Side-chain replacements in a minibinder against a bacterial Ig-like domain

The target is a bacterial Ig-like domain-containing protein from unclassified Gemmatimonadota, possibly just one domain of it: MRIRYSNVVRVLLTAVASACFTGTGSGLTGISGGDNGGSTTAPVLGFFVQPNSANAGQVISPPVEVVVRDSVGSIDSSFTESVTVGLASNPTGASLSGATLVRPVNGIATFSTLRIDKAGTYTLQASASDAATVTSTAFSIATVTTP

The starting design is a 94-residue minibinder: SEELLRAFYKHLIEINGYSEEKAREYVRRYRIARENVEDEKLRKKLDKRLRDVYYMYQRYKAGPEAYSSPENLEFAREFGRMLVEYIAALLAAQ

Co-folded model of the target and the binder:
């Protein structure tokens, strides 16, 4: 008894079809001319470990992790381009420091030395070659105070 | 590969919240699907999803504080769910 490729593809396609047409594309094309063009294999970024709240000047811990995924949601362990993080929302003019450009290991880029120098509420954004940017959940940086 | 299957079992219980009986059943289904899949691309995808679950479980074990966040925990649950669903799709195609 053997499982054939065409049967599995047919089953998976019916499960995914509706999700394919709800994309967040830029809207360059209308409904009828949308993403029906040629094959795209662009990597998809996601925050696997979101930035946690910290004190100003403190290393953000646990380390932030960005996963690189393929179009079917698996981790793309073959992706070798660097991933960069930056501040997406920066209302205070804060500096993000630490290693902000990291090469993935087995499809996950780990940012273990990030710091923000001003109190405030921020989001991070991650970017890589040929990938759309992704934004983290919001997190807070507190002023260090003594009791 | 028994290490990977033990991690899959533990992931289903500790992260996805399945009973031990249900987790054993999904591991059994994985073995059946893996033995019977003839298409190389489908087999590689199955193997890759198991490795992804293994990787997620190992990271959970090494740093569980990251998973106190509901978003991070749900991210890990997605990988367990994706593997279970893919096993079901492979078995349905028989």
């Amino acid at each position: 008894m053997r499982i054939r490729y065409s049967n599995v593809v047919r089953v998976l396609l019916t499960a995914v079809a509706s999700a394919c047409f709800t994309g967040t594309g830029s809207g360059l094309t209308g409904i009828s001319g949308g993403d029906n063009g040629g094959s795209t294999t662009a990597p998809v970024l996601g925050f696997f470990v979101q930035p946690n709240s910290a004190n100003a000047g403190q290393v953000i811990s646990p380390p932030v992790e960005v996963v690189v995924r393929d179009s079917v949601g698996s981790i793309d362990s073959s992706f070798t381009e660097s991933v960069t993080v930056g501040l997406a929302s920066n209302p205070t003019g804060a500096s993000l420091s630490g290693a902000t450009l990291v090469r993935p290991v087995n499809g996950i880029a780990t940012f273990s030395t990030l710091r923000i120098d001003k109190a405030g509420t921020y989001t991070l954004q991650a970017s890589a070659s040929d990938a759309a940017t992704v934004t983290s959940t919001a997190f807070s940086i507190a002023t260090v105070t003594t009791p | 590969s028994e290490e990977l299957l033990r991690a899959f079992y533990k992931h289903l219980i500790e992260i996805n919240g399945y009973s031990e009986e249900k987790a054993r059943e999904y591991v059994r289904r994985y073995r059946i699907a893996r033995e019977n899949v003839e298409d190389e691309k489908l087999r590689k995808k199955l193997d890759k999803r198991l490795r992804d679950v293994y990787y997620m479980y190992q990271r959970y074990k090494a740093g569980p504080e990251a998973y106190s966040s509901p978003e991070n925990l749900e991210f890990a649950r997605e990988f367990g769910r994706m593997l279970v669903e893919y096993i079901a799709a492979l078995l349905a195609a028989q």

The site spans target strand residues, including F48, E65, R69 and I108, and a target loop running from V72 to I75. The binder meets it with helices 3, 4 and 5, and also touches the target's N-terminal segment. All structures and outcomes here are computed predictions, with nothing measured. Each trial makes one replacement in the working design, the best binder so far.

Is binding gained or reduced with K48R? Prediction: reduced, by a wide margin. K48, on binder helix 3, hydrogen bonds to the backbone of target I75. Arginine keeps the positive charge, yet the variant cannot be placed on the target with confidence. Its broad, flat tip may fit less well against this loop than lysine's small amine. K48 stays.

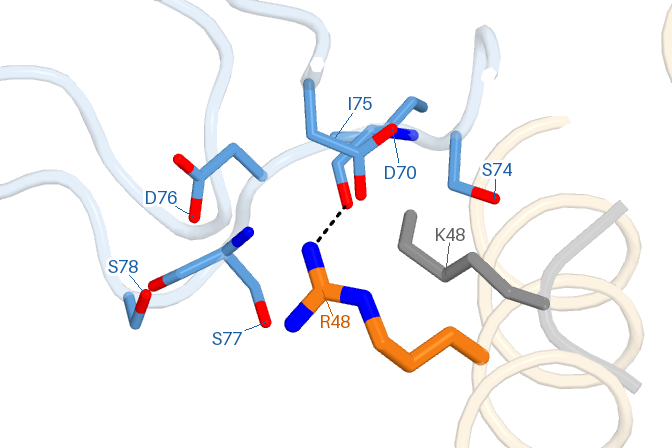
K48R beside target S74, I75 and S77, with the old side chain in gray, the new one in orange and target residues in blue. These views use one predicted model apiece and draw its polar contacts as dashes; only those that persist from model to model count as bonds in the text.

How does D52E rank against the working design? Prediction: far below it. D52, also on binder helix 3, rests against target I75 and hydrogen bonds to its backbone. With glutamate, no reliable complex emerges. The charge is the same, so the extra carbon probably pushes the acid group beyond the spot where it can make that bond. D52 is kept.

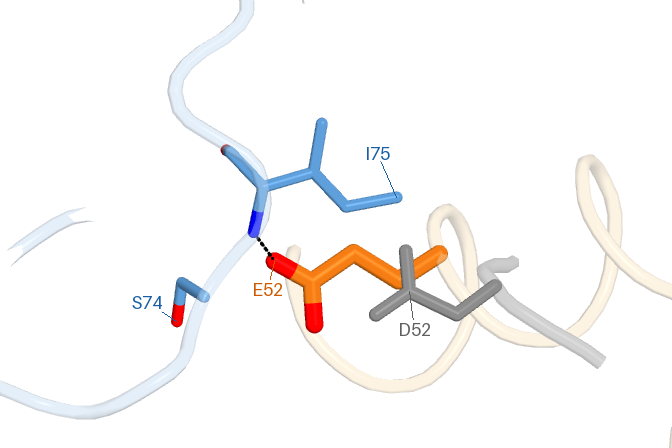
D52E next to target S74 and I75.

What happens to binding when Y55I is introduced? Prediction: it increases greatly. On binder helix 3, Y55 lies against target N106 and I108. Isoleucine instead meets target I75, and binder R59 picks up a contact with target I108. A compact, branched hydrocarbon plausibly suits the nonpolar side chain of target I75 while leaving room for its neighbours. Y55I joins the working design.

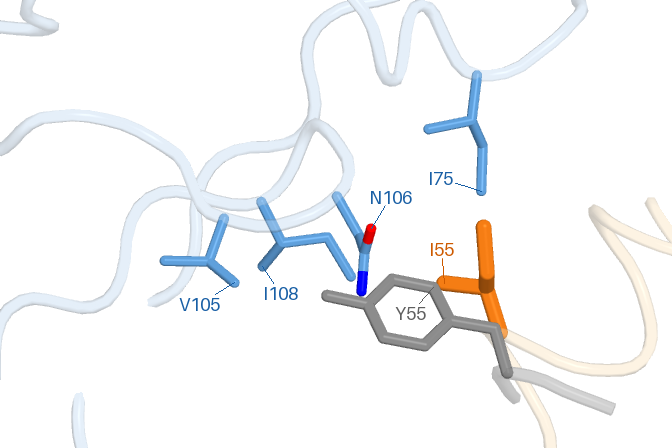
Y55I among target I75, V105, N106 and I108.

Is D52N worse at binding than the working design? Prediction: yes, far worse. Like aspartate, asparagine touches target S74 and I75 and keeps the backbone hydrogen bond. The binder shifts, however. Its N36 and V37 lose hold of target I3, while its K48 gains a salt bridge to target D70 and its R59 a hydrogen bond to target T110. The local contacts do not explain the drop, though the missing negative charge may matter. Aspartate stays.

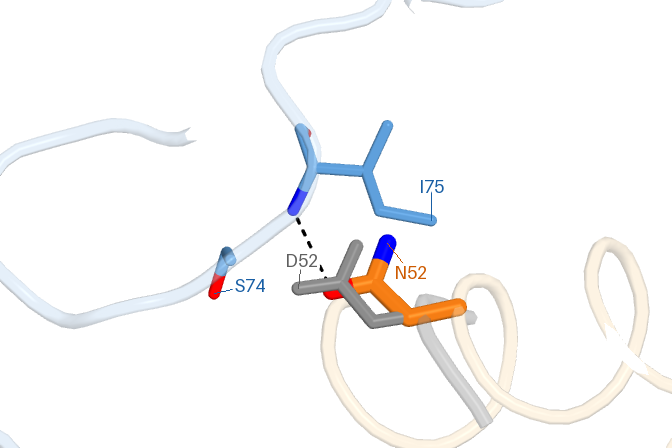
D52N alongside target S74 and I75.

Does V37W strengthen or weaken binding? Prediction: it weakens it sharply. V37 sits in the binder loop between helices 2 and 3, touching target I3. The tryptophan variant has no dependable docked position, so its contacts cannot be read. The large ring may crowd the target or disturb the loop itself. The replacement is dropped.

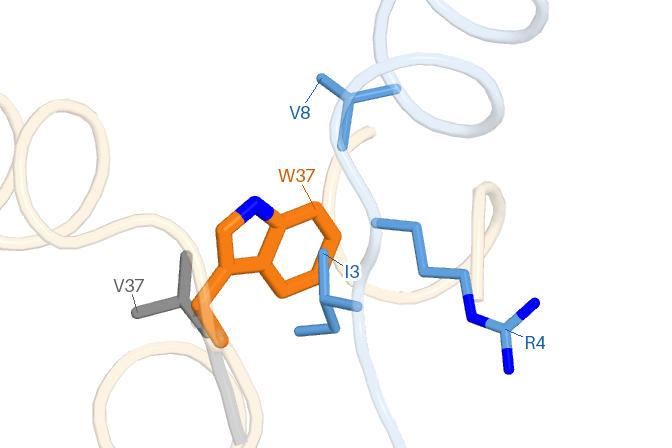
V37W laid onto the earlier design's pose, near target I3, R4 and V8.

Where does D52I stand relative to the working design? Prediction: far below it. Aspartate touches target S74 and I75, whereas the isoleucine variant finds no convincing fit. A nonpolar side chain might seem a natural partner for target I75, but it cannot hydrogen bond to that residue's backbone, which is a likely part of the cost. The working design is unchanged.

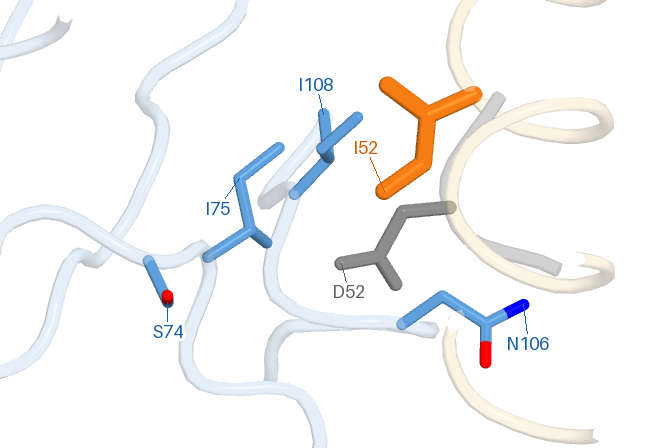
D52I with target S74, I75, N106 and I108.

What does F79Y do to binding? Prediction: binding decreases greatly. F79, on binder helix 5, presses against target R69 and I75. Tyrosine adds only a hydroxyl, yet the placement of the whole binder becomes uncertain. This suggests a snug spot with little tolerance for a polar group. F79 is retained.

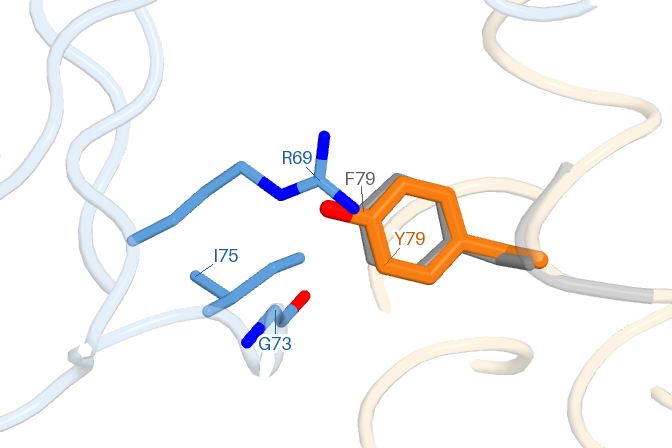
F79Y superimposed on the earlier design's pose, with target R69, G73 and I75.

Is D52L a weaker binder than the working design? Prediction: yes, much weaker. Leucine branches at the same carbon as aspartate, but has neither its charge nor its ability to bond to the backbone of target I75. No trustworthy complex results, so a roughly similar shape is apparently not enough. Leucine is set aside.

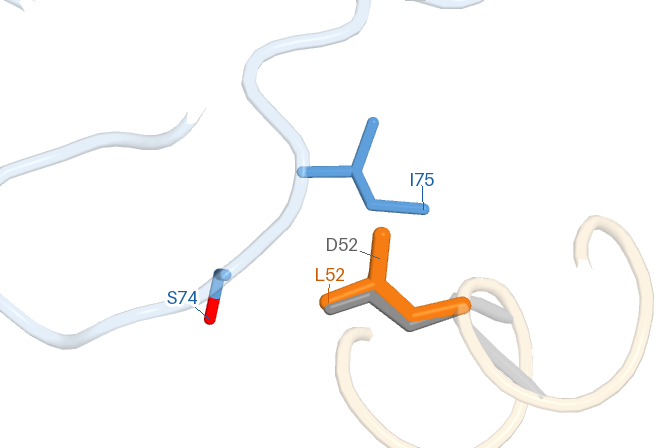
D52L laid onto the earlier design's pose, beside target S74 and I75.

Is binding gained or lost with F75N? Prediction: gained. On binder helix 5, F75 lies against target F48 and V67. Asparagine still touches target F48 and adds hydrogen bonds to the backbone of target F47 and F48. Its amide can pair with exposed strand backbone as a phenyl ring cannot, which may explain the gain. Elsewhere, binder K48, E71 and F79 pick up target S77, Q50 and F48 respectively, while binder N36 leaves target I3 and binder R59 leaves target F48. F75N is carried forward.

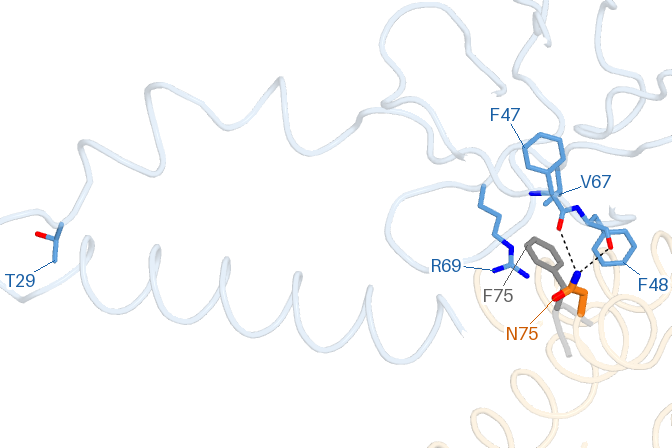
F75N near target F47, F48, V67 and R69.

How does D52Q compare with the working design? Prediction: it ranks far lower. Aspartate's contacts with target S74 and I75 give way to a complex too uncertain to interpret. Glutamine is both longer and neutral. Together with the other replacements here, that points to a need for short reach and negative charge at once. D52 remains.

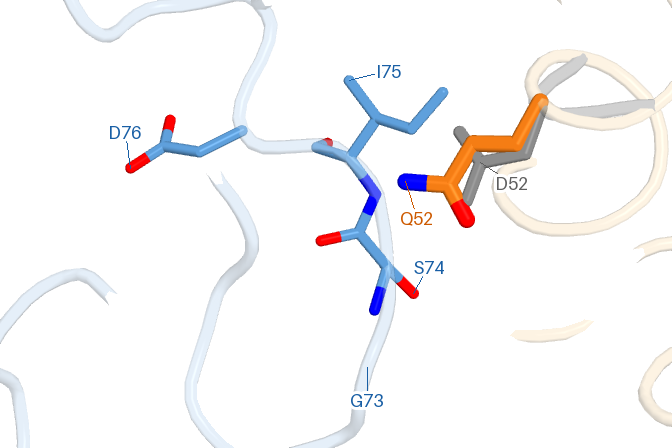
D52Q placed on the earlier design's pose, along target G73, S74, I75 and D76.

What happens to binding with E71Q? Prediction: it stays about the same. E71, on binder helix 5, touches and hydrogen bonds to target Q50. After the replacement the binder shifts, and glutamine only grazes target Q50 and T137. That hydrogen bond seems to contribute little, perhaps because water can stand in for it. The working design keeps E71.

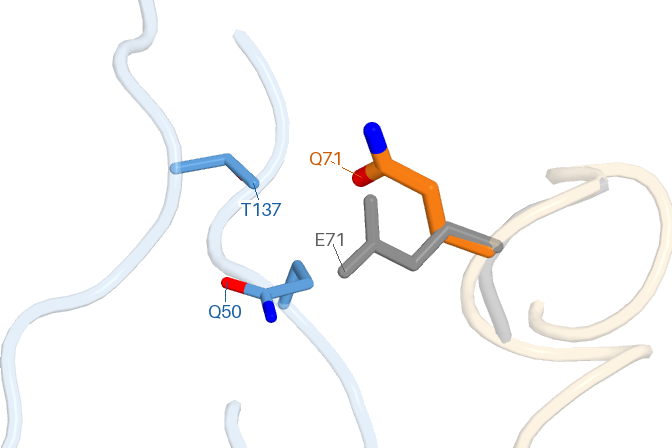
E71Q by target Q50 and T137, with the old binder laid onto the new pose.

Does F79E bind less well than the working design? Prediction: yes, far less well. Phenylalanine sits against target F48, R69 and I75, and glutamate trades that packing for a salt bridge to target R69. The binder moves: its Y67 loses target F48, its N75 loses the bond to that residue's backbone, and its K48 lets go of target S77. As with tyrosine, a polar group seems a poor match for this spot. F79 stays.

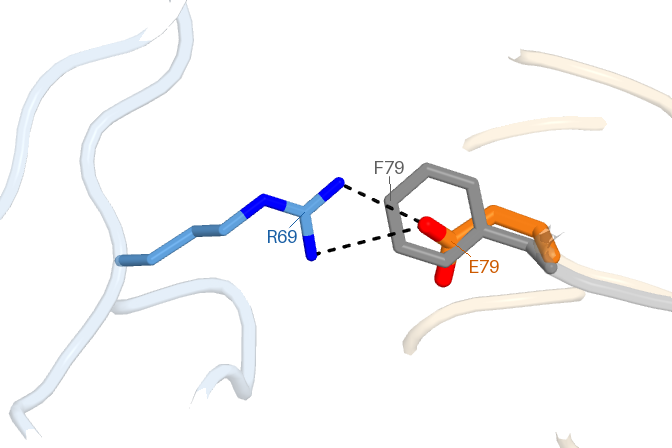
F79E and target R69, with the old binder superimposed on the new pose.

Is binding raised or lowered by M56V? Prediction: raised. M56, on binder helix 3, reaches target F48, I75 and I108, while valine touches only target F48. The binder shifts, and its K48 loses the hydrogen bond to target S77. These losses do not account for an improvement, but a shorter, less flexible side chain may let the helix settle more comfortably. M56V enters the working design.

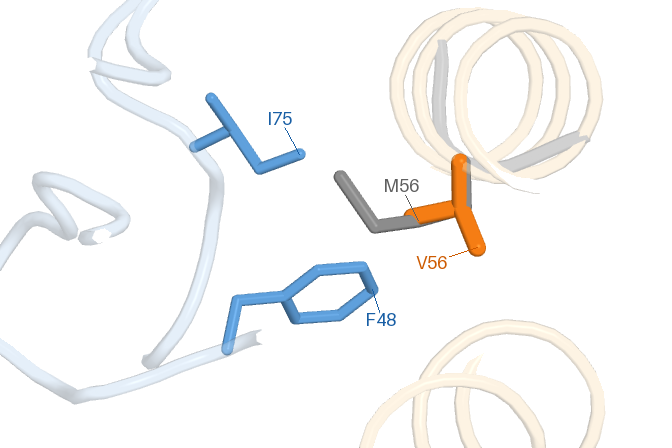
M56V with target F48 and I75, the old binder laid onto the new pose.

Where does A89W rank against the working design? Prediction: about level with it. A89, on binder helix 5, has no consistent target contact at this stage. With tryptophan the pose shifts, but the ring only brushes target V9, so the added bulk appears to find little to hold. Alanine is kept.

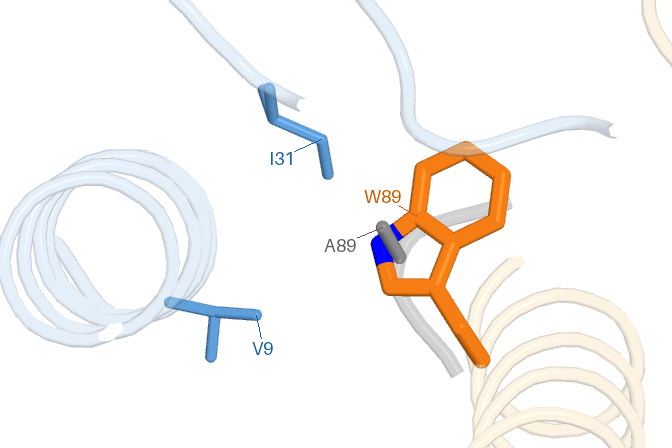
A89W near target V9 and I31.

What does introducing L4K do to binding? Prediction: it leaves it essentially unchanged. Position 4 is on binder helix 1, where neither side chain makes lasting contact with the target. The pose does move. Binder R51 gains hydrogen bonds to target S77 and the target I75 backbone, binder K48 loses its bond to that backbone, and binder E65 meets target P62. These changes may roughly cancel. L4 stays.

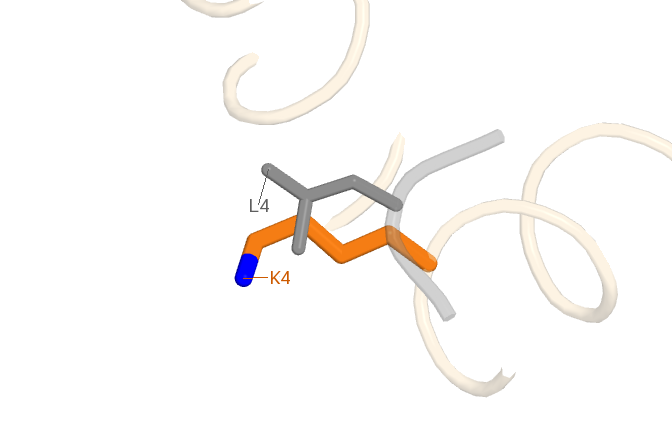
L4K, with no target residue close enough to be drawn.

The best design of the series carries Y55I/M56V/F75N. It ranks far above the start in predicted binding, and its interface is modelled with confidence: SEELLRAFYKHLIEINGYSEEKAREYVRRYRIARENVEDEKLRKKLDKRLRDVYIVYQRYKAGPEAYSSPENLENAREFGRMLVEYIAALLAAQ

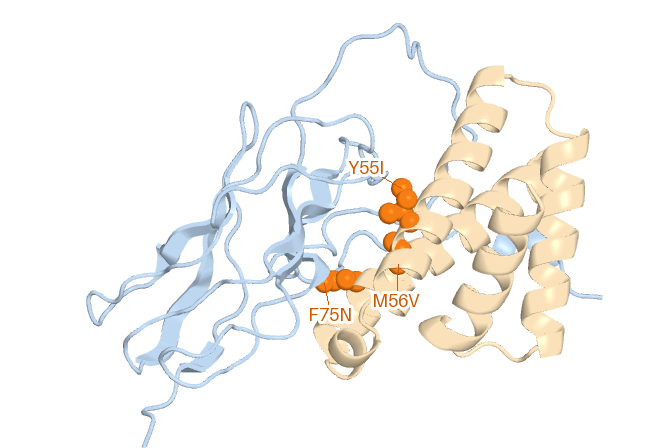
The final complex, with the target in pale blue, the binder in pale orange and the Y55I/M56V/F75N side chains as orange spheres.

The predictions favour a binder that covers target F48 and I75 with well-fitted nonpolar side chains. On the binder, that means compact I55 and V56 and the plain aromatic ring of F79, with Y67 also resting on target F48. They also favour hydrogen bonds to the target's backbone. Binder K48 and the short, acidic D52 bond to target I75, and the small amide of binder N75 bonds to target F47 and F48. Salt bridges from binder R59 to target E65 and from binder E78 to target R69 add to the modelled interface, though no trial tests them directly.

The predictions argue against lengthening or neutralising binder D52, swapping K48 for arginine, making position 79 polar, or putting tryptophan at 37. The replacements tried at binder positions 4, 71 and 89 make little difference. Bulk is no shortcut against this target: all three favoured replacements make a side chain smaller, which suggests that fit counts for more than size.